A minibinder for a histidine kinase, step by step

The target is a histidine kinase, possibly a single domain of it: MSTPLKTISKDATLEAAATAMRDSEIKALVVTTDPPSIVTSTDLVAAAAEGRDPTELQVTAVMTESVETVPPDLYLEEVAAMMTGLGINHLPVVDDDDYVGMVSSTDITAELS

The starting binder is: NSFSELLRRAKRRVRRRIEENPELGELLRRKIDVLNRLERADNSDDDEAYRSALAELIEVVVEIREEQARNQ

Predicted complex (target, then binder):
């Protein structure tokens, strides 16, 4: 079961990203770059805690660029290996160029336990 | 862990700013309170409290910046 996917424009501010996360009750967003990027609540906390202006700073200043994606039918052990090898905790799920979901390390841990 | 260290560094920096900027002290103390709430929410896996604390962190940072602009 994947986390609901939400996307956000690369031009969006950190404030807009935080609002989107709160409204959708999620902690990560796919930024619509090519290849896709991910911005997380931790990225937002880091910037805000250091006093950077969340109304002007854009997600591109803090996001993780060029994330790999996975097809919806990839075997869970393969996804886990990708996360470990890339040092990432979130992978967008893409089916025929459509973002259809997101897999988190928490999802993988729960399924493989 | 890196998140706990991030929050620790942030709180230390804010405490230094209180000493150097007493005119911002009330807002800066509020930022410390929000950072503490964010840490507690993270430690307890309380996602709603986490998102609420994050939204409040954004608000207080904006207020601090506005107050600084008024004092310039």
């Amino acid at each position: 079961m994947s986390t609901p996917l939400k996307t956000i424009s690369k031009d969006a501010t950190l404030e807009a990203a935080a609002t989107a996360m709160r409204d959708s009750e999620i902690k990560a967003l796919v930024v619509t770059t090519d290849p896709p990027s991910i911005v997380t609540s931790t990225d937002l906390v880091a910037a805000a805690a250091e006093g950077r202006d969340p109304t002007e700073l854009q997600v591109t200043a803090v996001m993780t660029e060029s994330v790999e994606t996975v097809p919806p039918d990839l075997y869970l052990e393969e996804v886990a290996a990708m996360m470990t090898g890339l040092g990432i905790n979130h992978l967008p799920v893409v089916d025929d160029d459509d973002y259809v979901g997101m897999v988190s390390s928490t999802d993988i841990t729960a399924e493989l336990s | 862990n890196s998140f706990s260290e991030l929050l620790r560094r942030a709180k230390r920096r804010v405490r230094r700013r209180i000493e150097e900027n007493p005119e911002l002290g009330e807002l800066l103390r509020r930022k410390i309170d929000v950072l503490n709430r964010l840490e507690r929410a993270d430690n307890s896996d309380d996602d709603e409290a986490y998102r609420s604390a994050l939204a409040e962190l954004i608000e207080v940072v904006v207020e601090i910046r506005e107050e600084q602009a008024r004092n310039q």

All structures here are computed rather than measured, so read every effect on binding as a prediction.

Step 1. R51D, L54V and R65Y are made together in binder helix 3. Arg51 lies against target Glu25, and Leu54 against target Ser41 and Leu44. Arg65 forms a salt bridge with target Asp53 and hydrogen-bonds to the backbone of target Gly51. Predicted binding is reduced, and the variant is dropped. It has no reliable placement on the target. An acid near Glu25, a shorter hydrophobic side chain and the loss of the charge facing Asp53 could each hurt, but their effects cannot be separated.

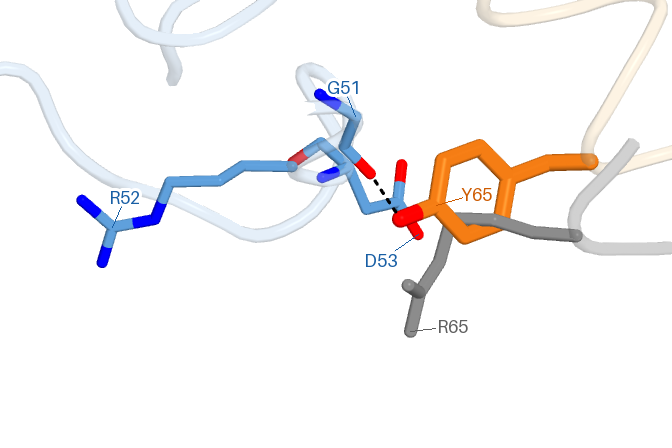
R65Y beside target Gly51, Arg52 and Asp53, with the old side chain in gray, the new one in orange and target residues in blue. Throughout, dashed lines are the polar contacts of just the one model drawn; only those that persist from model to model count as bonds in the text.

Step 2. A10I enlarges a residue in binder helix 1 whose methyl group rests on target Ala49. The variant underperforms in silico and is set aside. Its position on the target is uncertain. Two alanines let helices approach closely, so a branched isoleucine may simply need more room than there is.

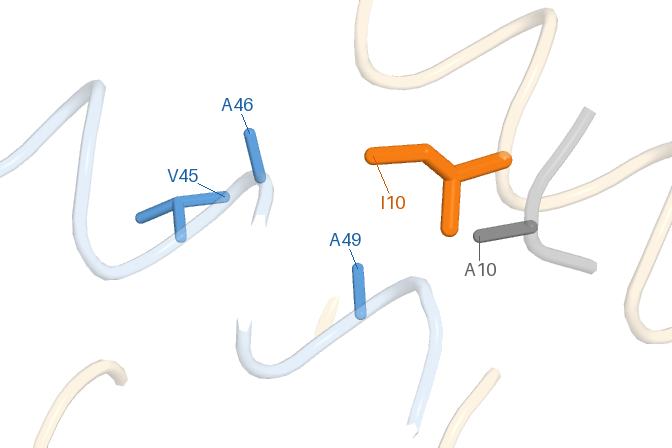
A10I with target Val45, Ala46 and Ala49.

Step 3. L57M replaces a leucine in binder helix 3 that sits against Val45 and Ala48 on a target helix. The modelled interaction gets much weaker, so Leu57 stays. No dependable complex emerges. Methionine is also hydrophobic, but it is unbranched and more flexible, which suggests that this spot depends on leucine's shape as well as its nonpolar character.

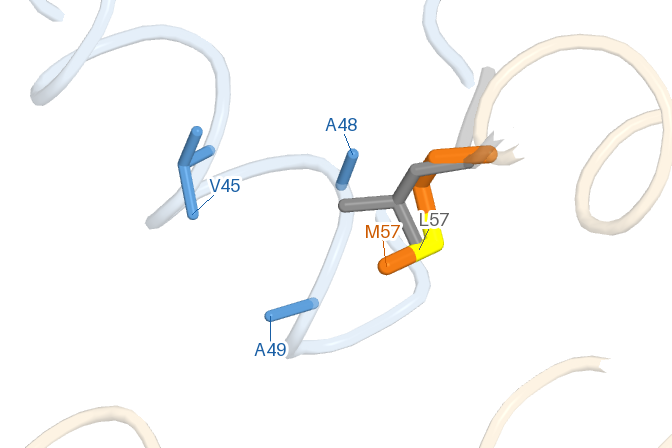
L57M, laid onto the earlier design's pose, with target Val45, Ala48 and Ala49.

Step 4. L6V shortens the residue in binder helix 1 that contacts target Ala46. Computed binding goes down, and the parent sequence is retained. The variant's arrangement on the target is unresolved. A target alanine projects very little, so the binder must supply the reach, and valine may fall short. Valine is also less suited to a helix than leucine.

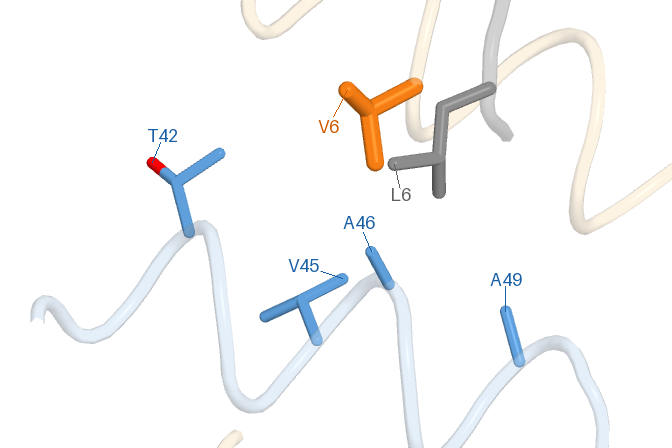
L6V near target Thr42, Val45, Ala46 and Ala49.

Step 5. D47Y puts an aromatic ring in binder helix 3, in place of an aspartate that forms a salt bridge with Lys27 in a target loop. The mutation is expected to reduce affinity sharply and is rejected. There is no trustworthy structure of the complex to inspect. Neutral tyrosine cannot pair with the lysine's charge, a likely cause, although its bulk may also interfere.

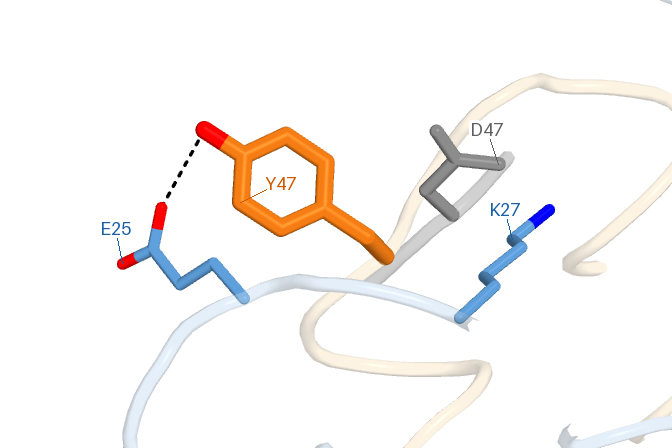
D47Y with target Glu25 and Lys27.

Step 6. E63A removes a charge from binder helix 3, where Glu63 has no consistent contact with the target. Predicted binding is essentially unchanged, and the mutation is not adopted. Ala63 does not engage the target either, which probably explains the indifference. Elsewhere, the contact between binder Ala10 and target Ala49 disappears without an evident cost.

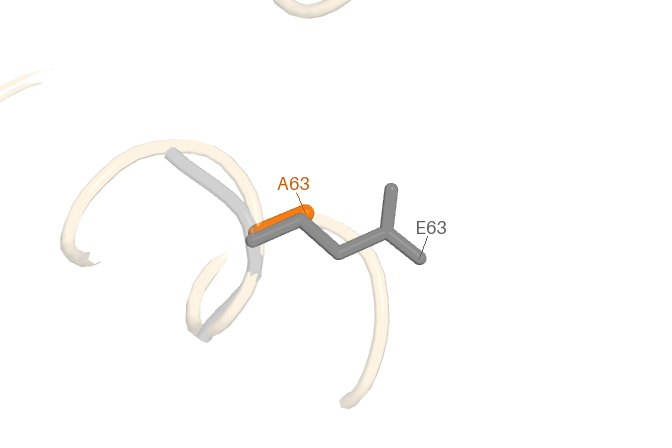
E63A, with no target residue near enough to draw.

Step 7. A55V adds two methyl groups to a residue in binder helix 3 that only grazes target Arg22. The modelled interaction gets stronger, and this variant becomes the parent sequence. Val55 nestles against target Ala18 and Arg22. Its neighbors gain contacts too, binder Arg51 with target Arg22 and binder Leu54 with target Ala18. Valine probably fills space that alanine leaves open. Although arginine ends in a charge, its aliphatic stem can be a good partner for a hydrophobic side chain.

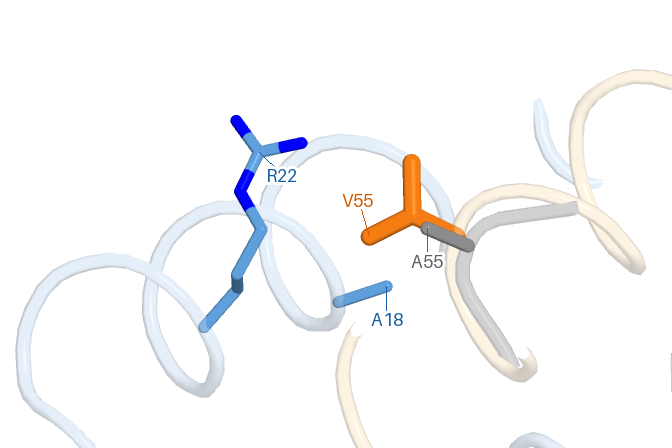
A55V beside target Ala18 and Arg22.

Step 8. L57F returns to the binder leucine that covers target Val45 and Ala48, this time with a ring. Computed binding goes down steeply, and Leu57 is kept. The variant finds no convincing position on the target. Since both flexible methionine and bulky phenylalanine fare badly here, the likely requirement is a close fit to leucine's compact, forked shape.

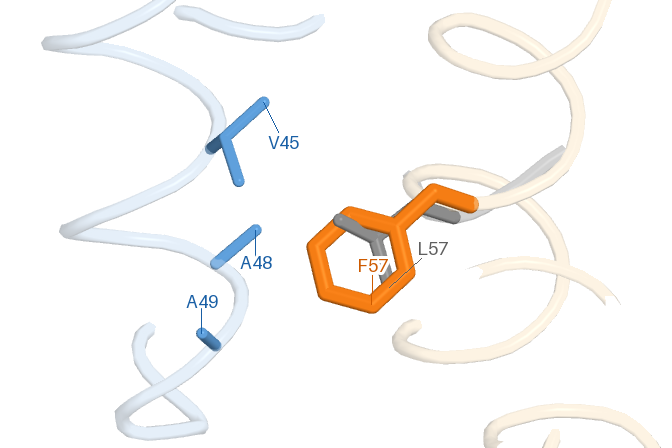
L57F with target Val45, Ala48 and Ala49.

Step 9. I58V trims one carbon from a residue in binder helix 3 that lies against target Glu15 and Pro54. Predicted binding is reduced, so the parent sequence keeps Ile58. Valine still touches both partners, and the contacts alone do not explain the loss. The smaller side chain may bury less nonpolar surface between the target's helix and loop.

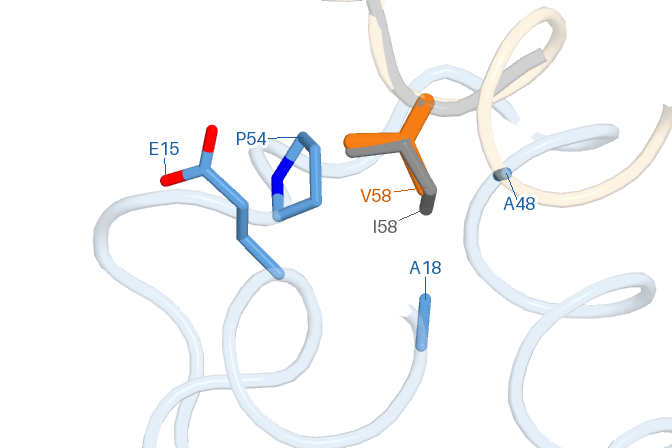
I58V among target Glu15, Ala18, Ala48 and Pro54.

Step 10. V55I lengthens the binder valine that meets target Ala18 and Arg22. Computed binding holds about level, and Val55 remains. Isoleucine reaches the same target residues. The benefit over alanine seems to come from the branch near the backbone that both side chains share, with the extra carbon adding little.

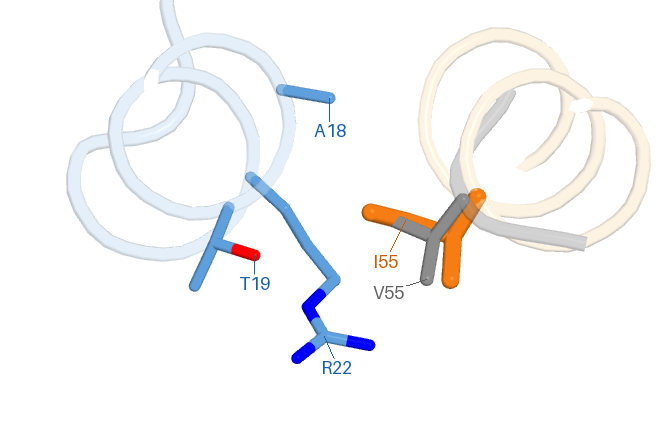
V55I near target Ala18, Thr19 and Arg22.

Step 11. L6I, I58L and V61W are combined. Binder Leu6 contacts target Ala46, Ile58 contacts target Glu15 and Pro54, and Val61 fits against target Ala48, Gly51 and Pro54. This variant underperforms in silico by a wide margin and is discarded. How it would sit on the target is unclear. Tryptophan is a plausible culprit, because it is far larger than the valine tucked against this loop. However, the other two mutations shift side-chain branching at the interface, and none of the three is tested alone.

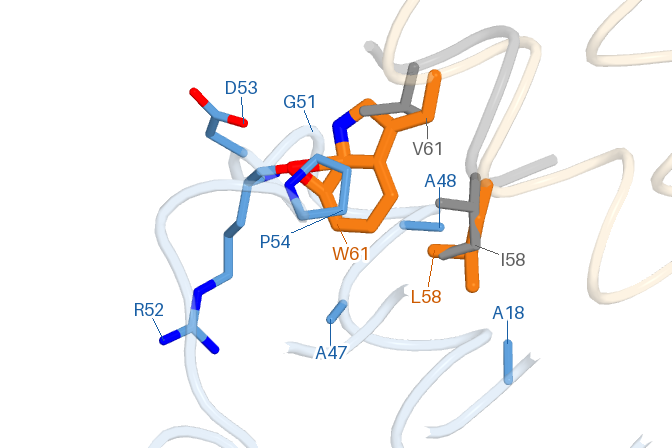
V61W and I58L with target Ala18, Ala47, Ala48, Gly51, Arg52, Asp53 and Pro54.

Step 12. F3Y adds a hydroxyl to the ring in binder helix 1 that leans on target Thr42 and Val45. The change is expected to reduce affinity, and Phe3 stays. Tyrosine keeps the contact with Thr42 but loses Val45. A hydroxyl is costly to bury without a hydrogen-bond partner, so the ring may shift away from the nonpolar valine.

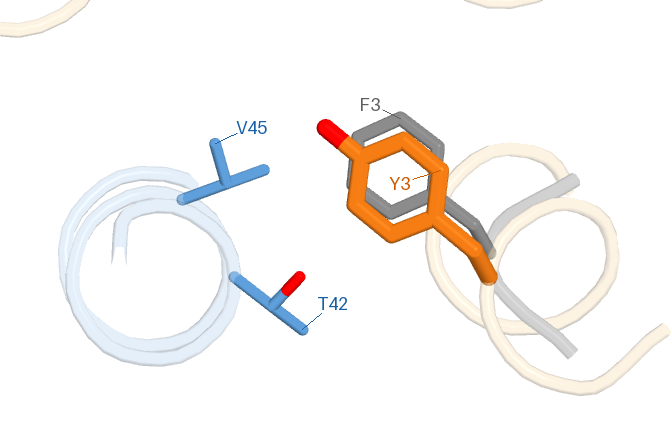
F3Y beside target Thr42 and Val45.

Step 13. I58F places a ring where binder Ile58 meets target Glu15 and Pro54. Predicted binding is about the same, and the parent sequence stands. Phe58 keeps Pro54, gives up Glu15 and reaches target Leu14, Ala18, Leu44 and Ala48. Meanwhile, binder Lys31 no longer rests against target Ala49, and binder Leu57 loses target Val45. The ring seems to fit at the price of loosening contacts elsewhere, so touching more residues need not improve a design.

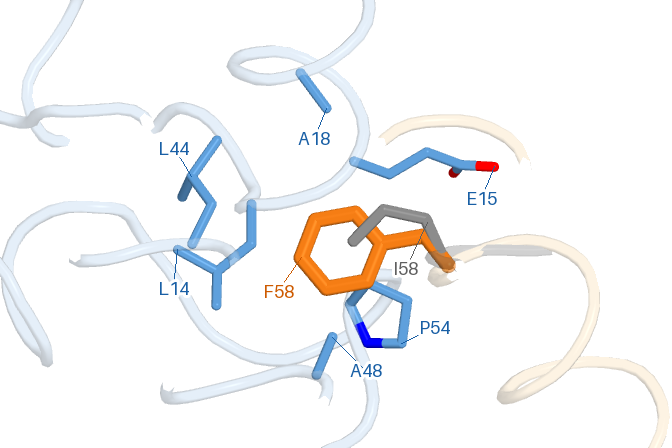
I58F among target Leu14, Glu15, Ala18, Leu44, Ala48 and Pro54.

Step 14. E48R, S52N and V62I all alter binder helix 3. Glu48 and Ser52 have no consistent target partner, while Val62 touches target Pro54. Predicted binding is improved, and all three mutations enter the parent sequence. Ile62 extends across target Pro54 and Thr55, Asn52 just brushes target Arg22, and Arg48 makes no lasting contact. Broader coverage of the loop is a plausible reason, but the charge reversal or the asparagine could contribute, and no single mutation can be credited.

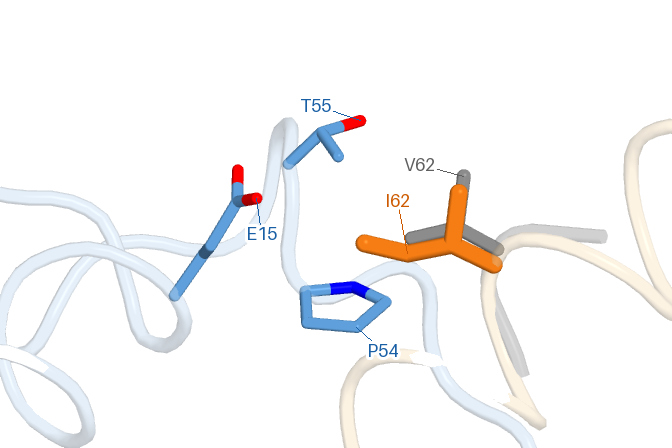
V62I with target Glu15, Pro54 and Thr55.

Step 15. R51N swaps the long, charged binder residue lying against target Arg22 and Glu25 for a short, neutral amide. The variant outperforms the parent sequence in silico and replaces it. Asn51 keeps Arg22, leaves Glu25 and hydrogen-bonds to the backbone of target Met21. That bond, perhaps with relief from having two arginines side by side, appears to outweigh the loosening of binder Lys31 from target Ala49 and binder Leu54 from target Val45. The similarly sized aspartate of step 1 normally cannot donate such a bond, though its own effect is unknown because it comes with other mutations.

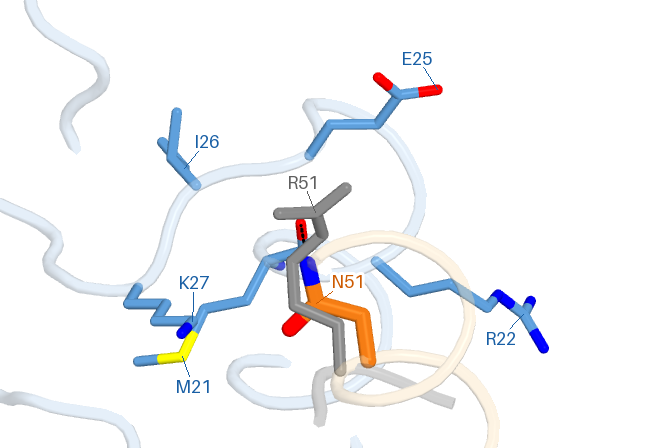
R51N near target Met21, Arg22, Glu25, Ile26 and Lys27.

Step 16. V34I slightly enlarges a residue in binder helix 2 that has no regular contact with the target. The modelled interaction is about as strong as before, and Val34 is retained. Ile34 also stays clear of the target. Binder Leu6 picks up a contact with target Val45, possibly through a small rearrangement, but with no evident benefit.

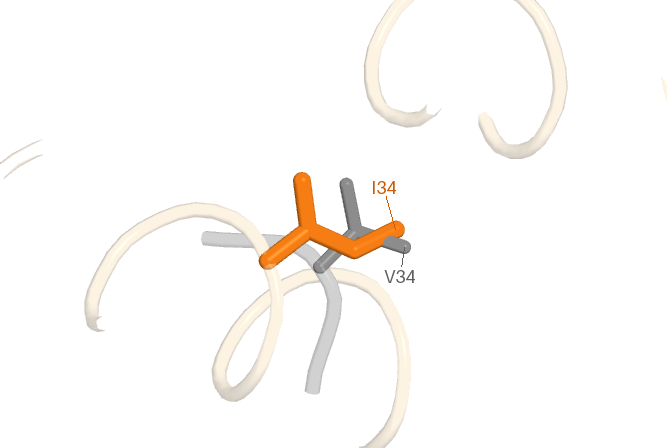
V34I, with no target residue close enough to show.

The best design is the one from step 15, carrying E48R, R51N, S52N, A55V and V62I. It far outperforms the starting binder in silico, and its interface is predicted with confidence. Its sequence is: NSFSELLRRAKRRVRRRIEENPELGELLRRKIDVLNRLERADNSDDDRAYNNALVELIEVVIEIREEQARNQ

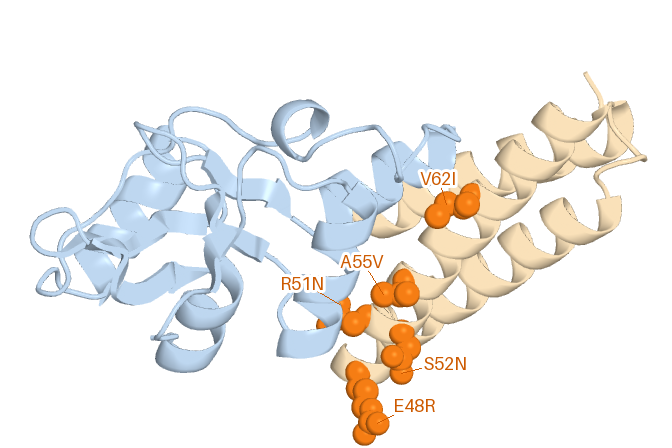
The whole final complex, with the target in pale blue, the binder in pale orange and the side chains that differ from the start as orange spheres.

For this target, the predictions favor closely fitted hydrophobic side chains along the helix running from Ser41 to Ala49. On the binder, that means phenylalanine at position 3, leucine at 6, alanine at 10 and especially leucine at 57. Binder Leu38, Leu54 and Val61 also cover this surface, though none is varied alone. Against target Ala18 and Arg22, the predictions favor valine or isoleucine at binder position 55. Position 58, beside target Pro54, does equally well with isoleucine or phenylalanine, and isoleucine at 62 belongs to a favorable combination.

Around this nonpolar center, the predictions favor matched polar groups: binder Asp47 paired with target Lys27, and binder Asn51 bonded to the backbone of target Met21. The final model also retains binder Arg65 paired with target Asp53, binder Tyr50 hydrogen-bonded to target Ser41, and binder Lys31 bonded to the backbone of target Ala48 and Ala49, although their individual contributions are untested.

The predictions argue against shortening binder positions 6 or 58, crowding position 10, adding a hydroxyl at 3, reshaping Leu57 or trading the charge at 47 for a ring. They offer little reward for the changes tried at 34 and 63, which do not reach the target.